User: One feature stands out on this target: an arginine in an exposed loop, with two prolines close by. The target is a DUF3000 family protein from Cutibacterium, and the binder is a 67-residue minibinder. What does the starting design do there?
Target sequence: MYPVDFEELRSRILKYSWSSKLEVREIPAPTRISPFSVAIEGSVIIKGDELGSGRLILLHNPSGSEAWRGTSRFVAMIRAEVDPSMASDPLVGNVAWSWLTDSLDTHHALRHAEAGTVTSVVSRPFGQLAADPESNHIEVRASWTPTFSTAEDVDSHAESWSDLCLLSCGVSPIPDEITAISPRRAKLA
Starting binder sequence: SIIREIFEKLSEKQLEIIYRFTDNQLSRLLQGKDEDDLTEEEREEIFELSAEVFLDAESVLDKIRSQ

Predicted structure:
């Protein structure tokens, strides 16, 4: 079986039908990491307000990479403003990481070698600055090695990144029409 | 890569610190200003370096921890 052509994967990512809550554009991809790459940036928009943003990179090296344990690597980088209680919650890292891994599982995105960090930033002004707003946000930085049998397999990873962006901003990724075909409605064979 | 070669000489603890860098920390280290103040060209440069630093640190940490 021949490996999936990177240009098919790239084209499919760029033409993916994203959630109406996520505005996506292609951005210049890193050029020094691998011979082939594509990058996108998404902004989470609810009722005209931007709640956060994310970037997704697909890297490809036909020679493979020992560190990736494969020939391709996804990198996701998400920044989202969150409630102060969430930013200070000692479990926020576990929760945010589970958003990624649960979504990859839900969409059947075959992959391995997941790695990353979740960073909480809390800033409280004092003294002459006490009237200034607090800052509460998380940054999720993750990478994983996908397994592609066909170019269509990229869709599950793209949807999982979209879910992570939305969930990081406190927005449900479940679209209204999914109830017609969702696993909770469908009788399992 | 020059970054990969530098990282291979660092301790595991130093790499763990680097692996956790945020984009704003990189922006301040490399451009002397907050991420929000970057020009589009500077944002692109910081994005490429952020991805490269993250993956190179990850790669070297993986190598150290696999031995």
């Amino acid at each position: 079986m021949y490996p999936v052509d990177f240009e098919e994967l790239r084209s499919r990512i760029l033409k993916y039908s994203w959630s109406s809550k996520l505005e996506v554009r292609e951005i210049p991809a890193p050029t020094r990491i691998s011979p082939f790459s594509v990058a996108i940036e998404g902004s989470v928009i609810i009722k005209g307000d931007e709640l956060g943003s994310g970037r997704l990179i697909l890297l490809h090296n036909p020679s493979g990479s020992e560190a990736w344990r494969g020939t391709s690597r996804f990198v996701a980088m998400i920044r989202a403003e969150v409630d102060p209680s969430m930013a200070s919650d000692p479990l926020v890292g576990n929760v945010a990481w589970s958003w990624l891994t649960d979504s990859l599982d839900t969409h059947h995105a075959l992959r391995h070698a997941e790695a990353g960090t979740v960073t909480s930033v809390v800033s409280r002004p004092f003294g002459q600055l006490a009237a200034d707003p607090e800052s509460n946000h998380i940054e999720v930085r993750a990478s994983w090695t996908p397994t592609f049998s066909t170019a269509e397999d990229v869709d599950s990873h793209a949807e999982s990144w979209s879910d992570l962006c939305l969930l990081s901003c406190g927005v449900s990724p479940i679209p209204d029409e999914i109830t017609a075909i969702s696993p909770r409605r469908a009788k399992l064979a | 890569s020059i970054i990969r070669e530098i990282f291979e000489k660092l301790s595991e603890k130093q790499l763990e610190i680097i692996y956790r860098f945020t984009d704003n920390q990189l922006s301040r280290l490399l451009q002397g200003k907050d991420e929000d103040d970057l020009t589009e060209e500077e944002r692109e440069e910081i994005f490429e370096l952020s991805a490269e630093v993250f993956l190179d640190a990850e790669s070297v940490l993986d190598k150290i921890r696999s031995q």

Reply: That arginine is the target's Arg32. The binder's helix 4 sets two acids against it, Glu48 and Glu52. Further along the helix, Phe47, Phe54 and Leu55 cover greasy target residues such as Ile57 and Val75, while Glu58 and Asp62 pair with Arg73 and Arg69. Every structure here, and every verdict of better, worse or equal, is a computer's estimate and not a laboratory measurement.

User: Take F21D+E52Y first, one in the loop after helix 2 and one in helix 4. How does the binder compare with the best design so far in its predicted binding to the target?

Reply: It is predicted to bind far worse, so the starting design stays. Phe21 gave a backbone hydrogen bond to the target's Arg141; Glu52 paired with Arg32 and packed against Ile33. The variant has no reliable modelled pose, so its new contacts can't be read. Tyrosine cannot replace glutamate's negative charge beside Arg32, which may contribute, but the pair can't be separated.

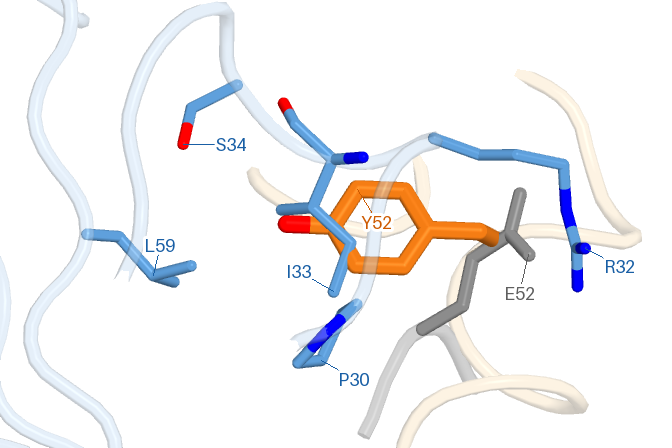
Close-up of E52Y laid onto the earlier design's pose, with target Pro30, Arg32, Ile33, Ser34 and Leu59; the old side chain is gray, the new one orange and the target residues blue. The close-ups each come from a single predicted structure, whose polar contacts are dashed; the text counts only contacts that most of the models share.

User: Claim: the T22K+E48F variant, changed in that same loop and in helix 4, is predicted to bind about as well as the best design so far. True or false?

Reply: False; the variant is predicted to bind far worse and is dropped. Thr22 rested on the target's Glu139. Glu48 did more: a salt bridge with Arg32, packing on Pro30 and Arg32, and hydrogen bonds to Thr31 and the loop backbone. Again no dependable pose emerges. Phenylalanine can neither pair with Arg32 nor make those hydrogen bonds, a plausible cause, though T22K changed too.

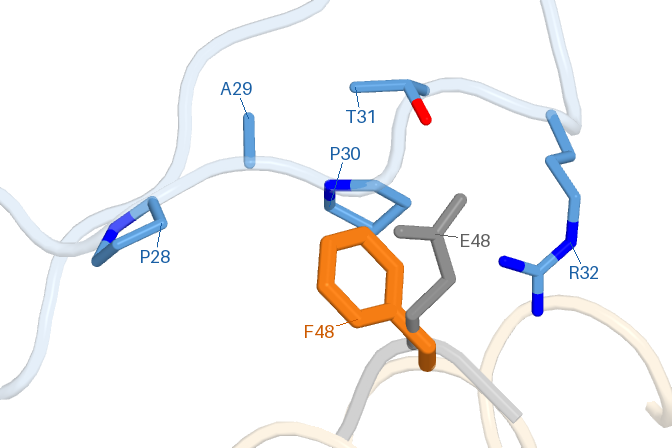
Close-up of E48F laid onto the earlier design's pose, with target Pro28, Ala29, Pro30, Thr31 and Arg32.

User: Is the D23S variant, altered at the start of helix 3, a predicted improvement over the best design so far?

Reply: No, the prediction is a large step backward, and the starting design still stands. Asp23 formed a salt bridge with the target's Arg55. Serine has no charge to offer that arginine, which probably matters, since this is the only mutation. The model gives no trustworthy placement for the new complex.

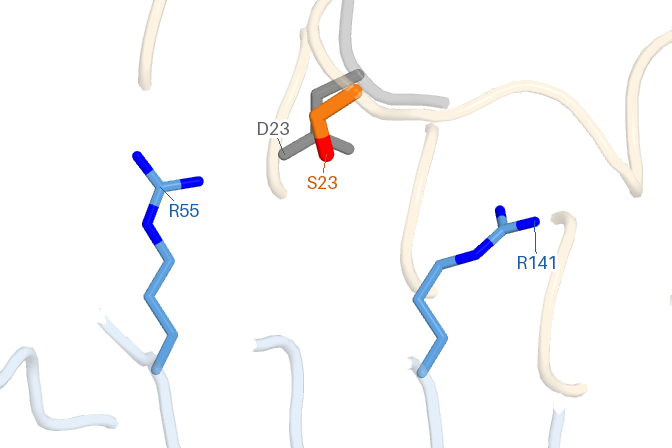
Close-up of D23S with target Arg55 and Arg141.

User: In the computational model, does K13E+R20N, both in helix 2, tighten or loosen the complex with the target?

Reply: It tightens the modelled complex, and both mutations are carried forward. Residue 13 has no steady target contact before or after. Arg20 only grazed Thr117 and Thr119; Asn20 packs on Thr117 and gives a backbone hydrogen bond to Thr119. Phe54 also gains packing on Gly116. The smaller, uncharged asparagine may suit these threonines better, but K13E could share the credit.

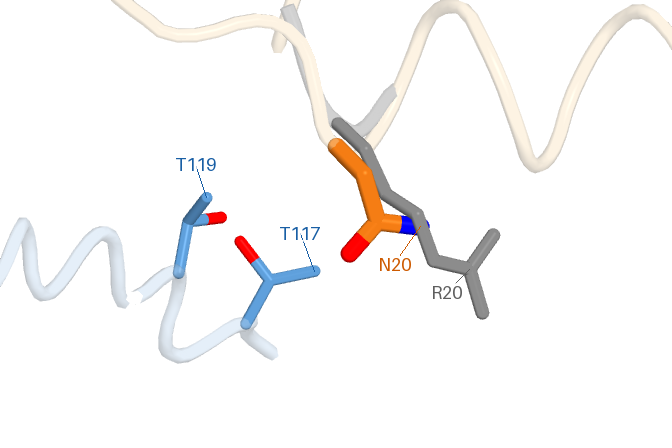
Close-up of R20N with target Thr117 and Thr119.

User: Does F21G+E35K, with both positions in loops, make the predicted binder–target association less stable?

Reply: Yes, the association is predicted to become far less stable, so neither mutation is kept. Phe21 supplied its backbone hydrogen bond to Arg141, and Glu35 a salt bridge to the target's Arg79. No credible pose remains to show what replaced them. Lysine would set positive charge near Arg79 in place of an attraction, a likely problem, though F21G may add to it.

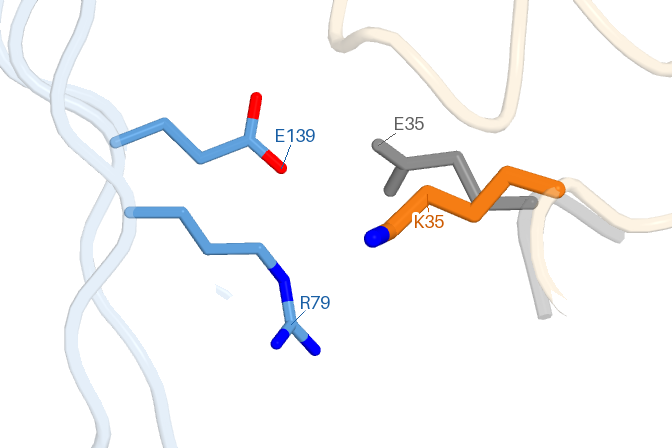
Close-up of E35K with target Arg79 and Glu139.

User: Is the E58D+S66G variant, with both changes in helix 4, going to bind the target worse by prediction?

Reply: Yes, far worse by prediction; the best design so far is unchanged. Glu58 paired with Arg73, packed on Ala115 and hydrogen-bonded to Ser143, while Ser66 made only slight contact with Arg69. The variant's pose is too uncertain to interpret. Aspartate keeps the charge but is shorter, so it may not serve all three partners; S66G leaves that unproven.

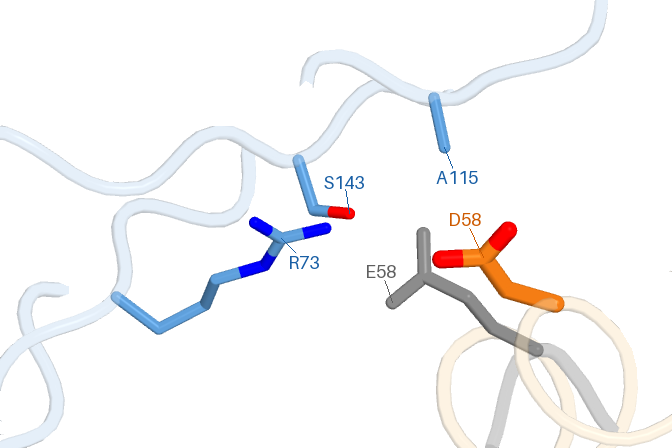
Close-up of E58D with target Arg73, Ala115 and Ser143.

User: Now F21M alone, in the loop after helix 2. How does it compare with the best design so far in predicted binding?

Reply: It is predicted to bind better, and Met21 is carried forward. The backbone hydrogen bond to Arg141 is present with either residue. The one listed gain is next door, where the binder's Asp23 now packs on the target's Glu139. These contacts don't really explain the improvement.

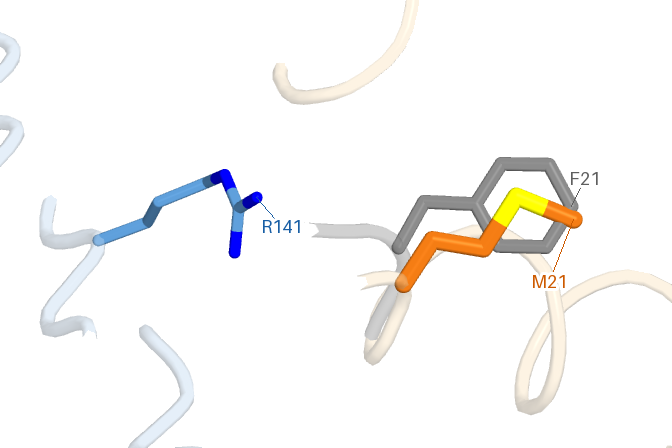
Close-up of F21M with target Arg141.

User: Claim: the E35D+F54W variant, changed in a loop and in helix 4, is predicted to equal the best design so far. True or false?

Reply: False; it is predicted to bind far worse and is set aside. Asp35 keeps the salt bridge to Arg79, and Trp54 keeps Phe54's packing on Val75, Gly116, Arg141 and Ala142 while adding Ser143. The losses lie elsewhere: Asn20's hydrogen bonds to Thr117 and Thr119, and Glu45's salt bridge with Arg32. Tryptophan's extra bulk may disturb the fit, but neither mutation is tested alone.

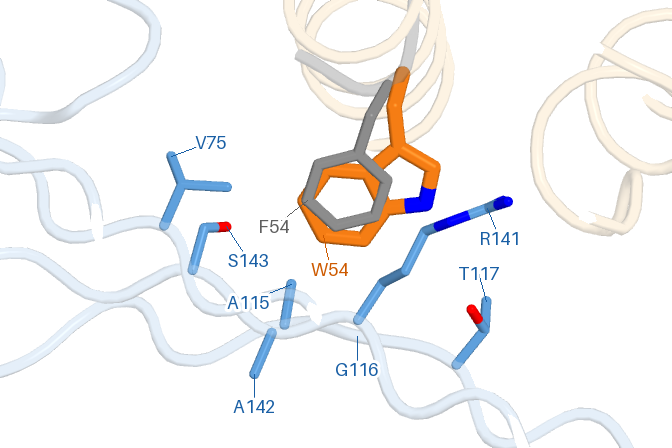
Close-up of F54W with target Val75, Ala115, Gly116, Thr117, Arg141, Ala142 and Ser143.

User: Is E48Y, in helix 4, a predicted improvement over the best design so far?

Reply: No, it's a large step backward in the prediction, and Glu48 stays. Tyr48 packs on Pro28, Ala29 and Pro30, but Glu48's salt bridge with Arg32 and its hydrogen bonds to the backbone of Thr31 and Arg32 vanish. Glu45 loses its own pairing with Arg32 as well. Greasy contact with the prolines apparently doesn't repay the lost charge.

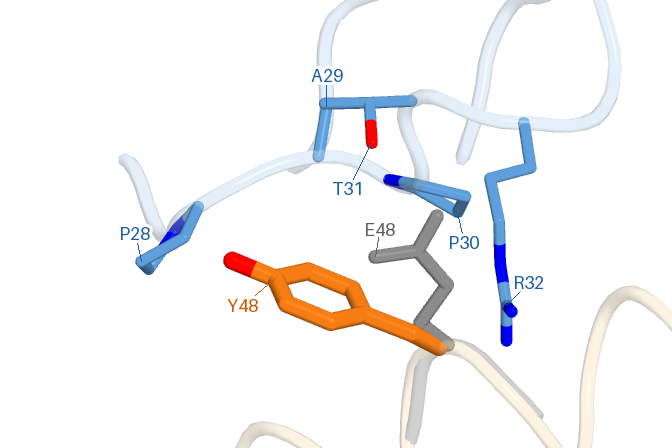
Close-up of E48Y with target Pro28, Ala29, Pro30, Thr31 and Arg32.

User: In the computational model, does F47D+F54I, both in helix 4, tighten or loosen the complex?

Reply: It loosens the modelled complex severely, and both phenylalanines remain. Phe47 covered Ile27, Pro30, Ala39, Arg55, Ile57 and Met77; Phe54 covered Val75, Gly116, Arg141 and Ala142. No convincing pose survives. A charged aspartate among those mostly greasy residues is a likely culprit, but the smaller isoleucine at 54 can't be cleared or blamed.

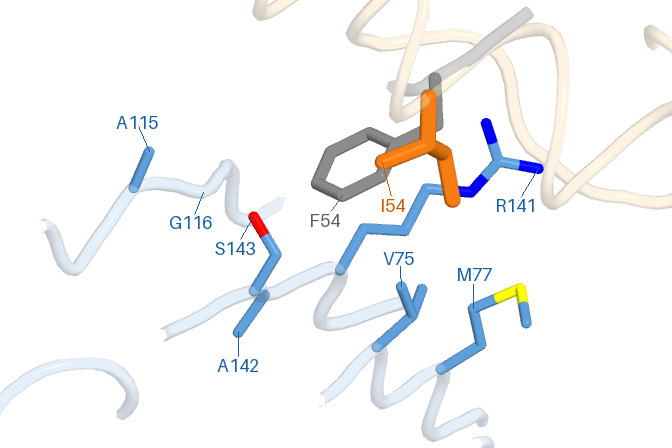
Close-up of F54I with target Val75, Met77, Ala115, Gly116, Arg141, Ala142 and Ser143.

User: Does T22E+E58T, in the loop and helix 4, make the predicted association less stable?

Reply: Yes, it is predicted to be less stable, so neither mutation is kept. Glu22 still packs on Val121 but now sits near the target's Glu139, like charge facing like. Thr58 loses the salt bridge to Arg73 and the hydrogen bond to Ser143, leaving slight contact with Ala115. Both charge changes look unfavorable, and their shares can't be told apart.

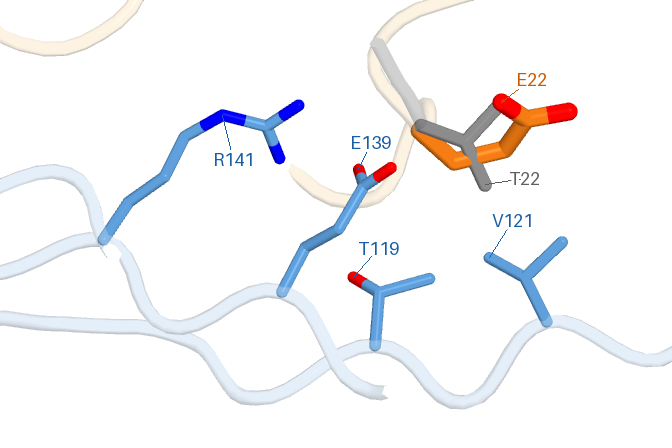
Close-up of T22E with target Thr119, Val121, Glu139 and Arg141.

User: D23S returns, now with A51L in helix 4. Is this variant going to bind the target worse by prediction?

Reply: No, it is predicted to bind better, and both mutations are carried forward. In the current design Asp23 pairs with Arg141 but also sits against Glu139, an acid like itself. Ser23 keeps the backbone hydrogen bond to Glu139 and adds another. Ala51 made only slight contact; Leu51 packs on Pro30, Ile33, Ile57, Val75 and Met77. The larger greasy side chain probably helps, though the gain belongs to the pair.

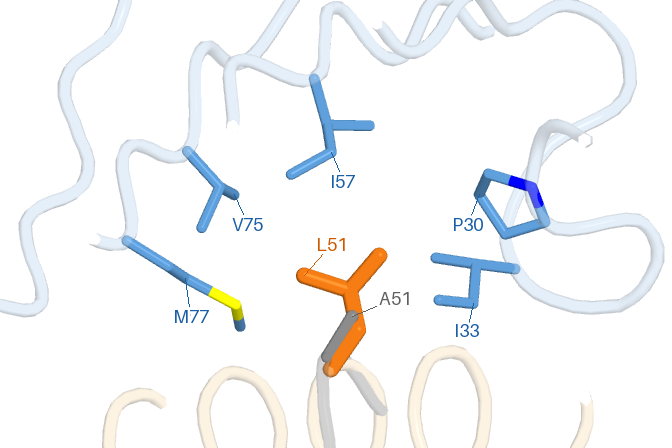
Close-up of A51L with target Pro30, Ile33, Ile57, Val75 and Met77.

User: How does Y19F+E48R, in helices 2 and 4, compare with the best design so far in predicted binding?

Reply: It is predicted to bind far worse, and the best design so far holds. Phe19 still packs on Gly116 and Thr117, but the hydrogen bonds to Gly116's backbone and to Arg141 are gone. Arg48 packs on Pro30 and loses every polar contact Glu48 had. Swapping negative for positive charge near Arg32 probably hurts, with Y19F as a possible partner in the loss.

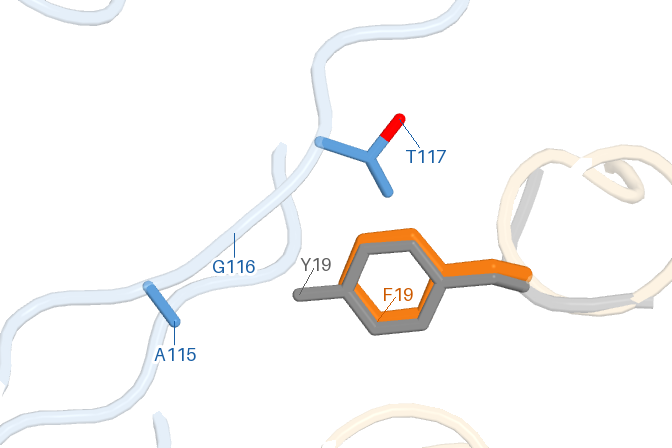
Close-up of Y19F with target Ala115, Gly116 and Thr117.

User: Claim: E48W, in helix 4, is predicted to bind about as well as the best design so far. True or false?

Reply: False; the variant is predicted to bind far worse, and Glu48 stays. Trp48 packs on Pro28, Ala29 and Pro30 and hydrogen-bonds to Pro28's backbone. It still gives up the salt bridge with Arg32 and the hydrogen bonds to the backbone of Thr31 and Arg32. A large aromatic ring seems no substitute for negative charge here.

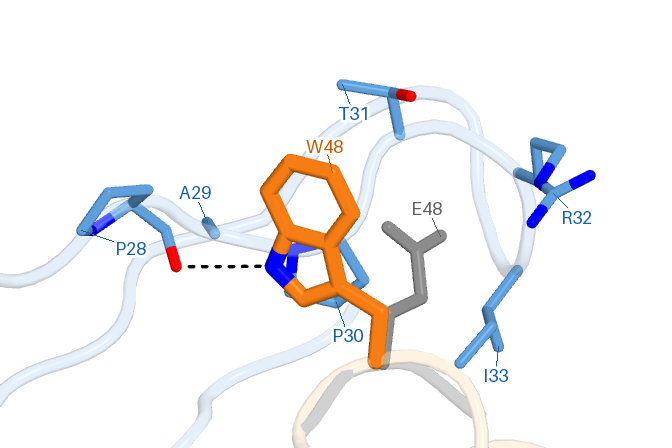
Close-up of E48W with target Pro28, Ala29, Pro30, Thr31, Arg32 and Ile33.

User: Is D62Y, late in helix 4, a predicted improvement over the best design so far?

Reply: No, it's on par by prediction, so Asp62 stays. Asp62 formed a salt bridge with the target's Arg69; Tyr62 hydrogen-bonds to that arginine and packs on it. One kind of contact seems to make up for the other.

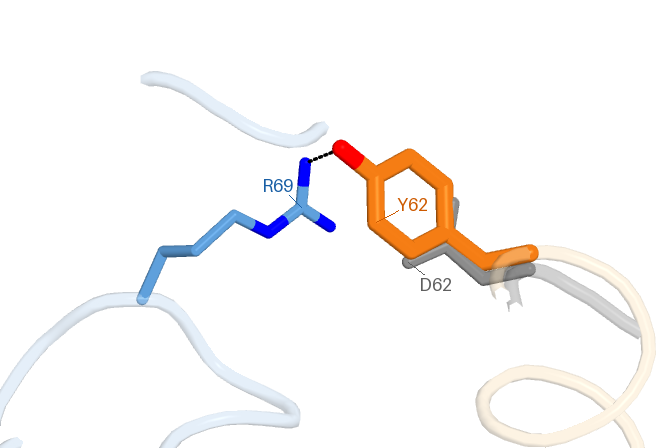
Close-up of D62Y with target Arg69.

User: In the computational model, does E58M, in helix 4, tighten or loosen the complex?

Reply: It loosens the modelled complex, and Glu58 is retained. Met58 still packs on Ala115 but loses the salt bridge to Arg73 and the hydrogen bond to Ser143. Tyr19 also loses its contacts with Gly116, though Phe54 gains packing there. Methionine's lack of charge is the likely weakness.

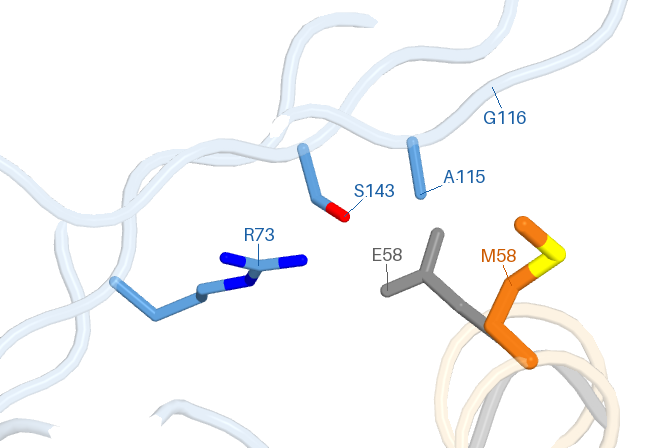
Close-up of E58M with target Arg73, Ala115, Gly116 and Ser143.

User: Which design is best overall, then?

Reply: The one carrying K13E+R20N+F21M+D23S+A51L. It is predicted to bind far better than the start, with a confident modelled interface.
Final binder sequence: SIIREIFEKLSEEQLEIIYNMTSNQLSRLLQGKDEDDLTEEEREEIFELSLEVFLDAESVLDKIRSQ

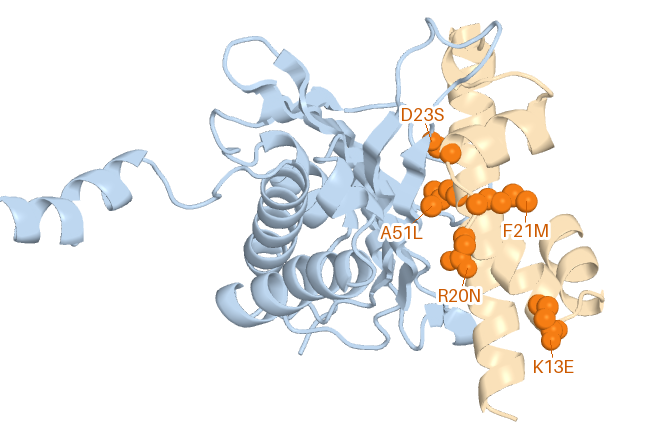
The whole final complex, target pale blue and binder pale orange, with the side chains that differ from the start as orange spheres.

User: What does this target want from a binder?

Reply: The predictions favor a helix that is acidic where it meets the target's arginines and greasy in between. Position 48 is the clearest case: Glu48 answers Arg32, and phenylalanine, tyrosine, arginine and tryptophan all fare far worse there, tyrosine and tryptophan as single mutations. Position 58 also favors glutamate, for Arg73 and Ser143. Methionine alone is worse, and aspartate and threonine fail in pairs. Keeping acids at 52 and 35, facing Arg32 and Arg79, is sensible but less certain, because their replacements were always paired. Position 62 is more tolerant: aspartate and tyrosine both satisfy Arg69.

Between the acids, Phe47, Leu51, Phe54 and Leu55 cover Ile33, Ile57, Val75 and their neighbors. Leucine at 51 came with a predicted gain, shared with D23S. Charge at 47, or a different size at 54, is best avoided, though those tests were paired too.

At the other edge, Tyr19 and Asn20 suit Gly116, Thr117 and Thr119 through hydrogen bonds and close packing. Methionine is favored at 21 for reasons the contacts don't show. Near Glu139, added negative charge at 22 looks risky. Position 23 depends on its surroundings: serine is far worse in the starting design, yet part of a predicted gain later, alongside A51L. A mutation's value belongs to the design around it, so a rejected one can merit another look once its neighbors change.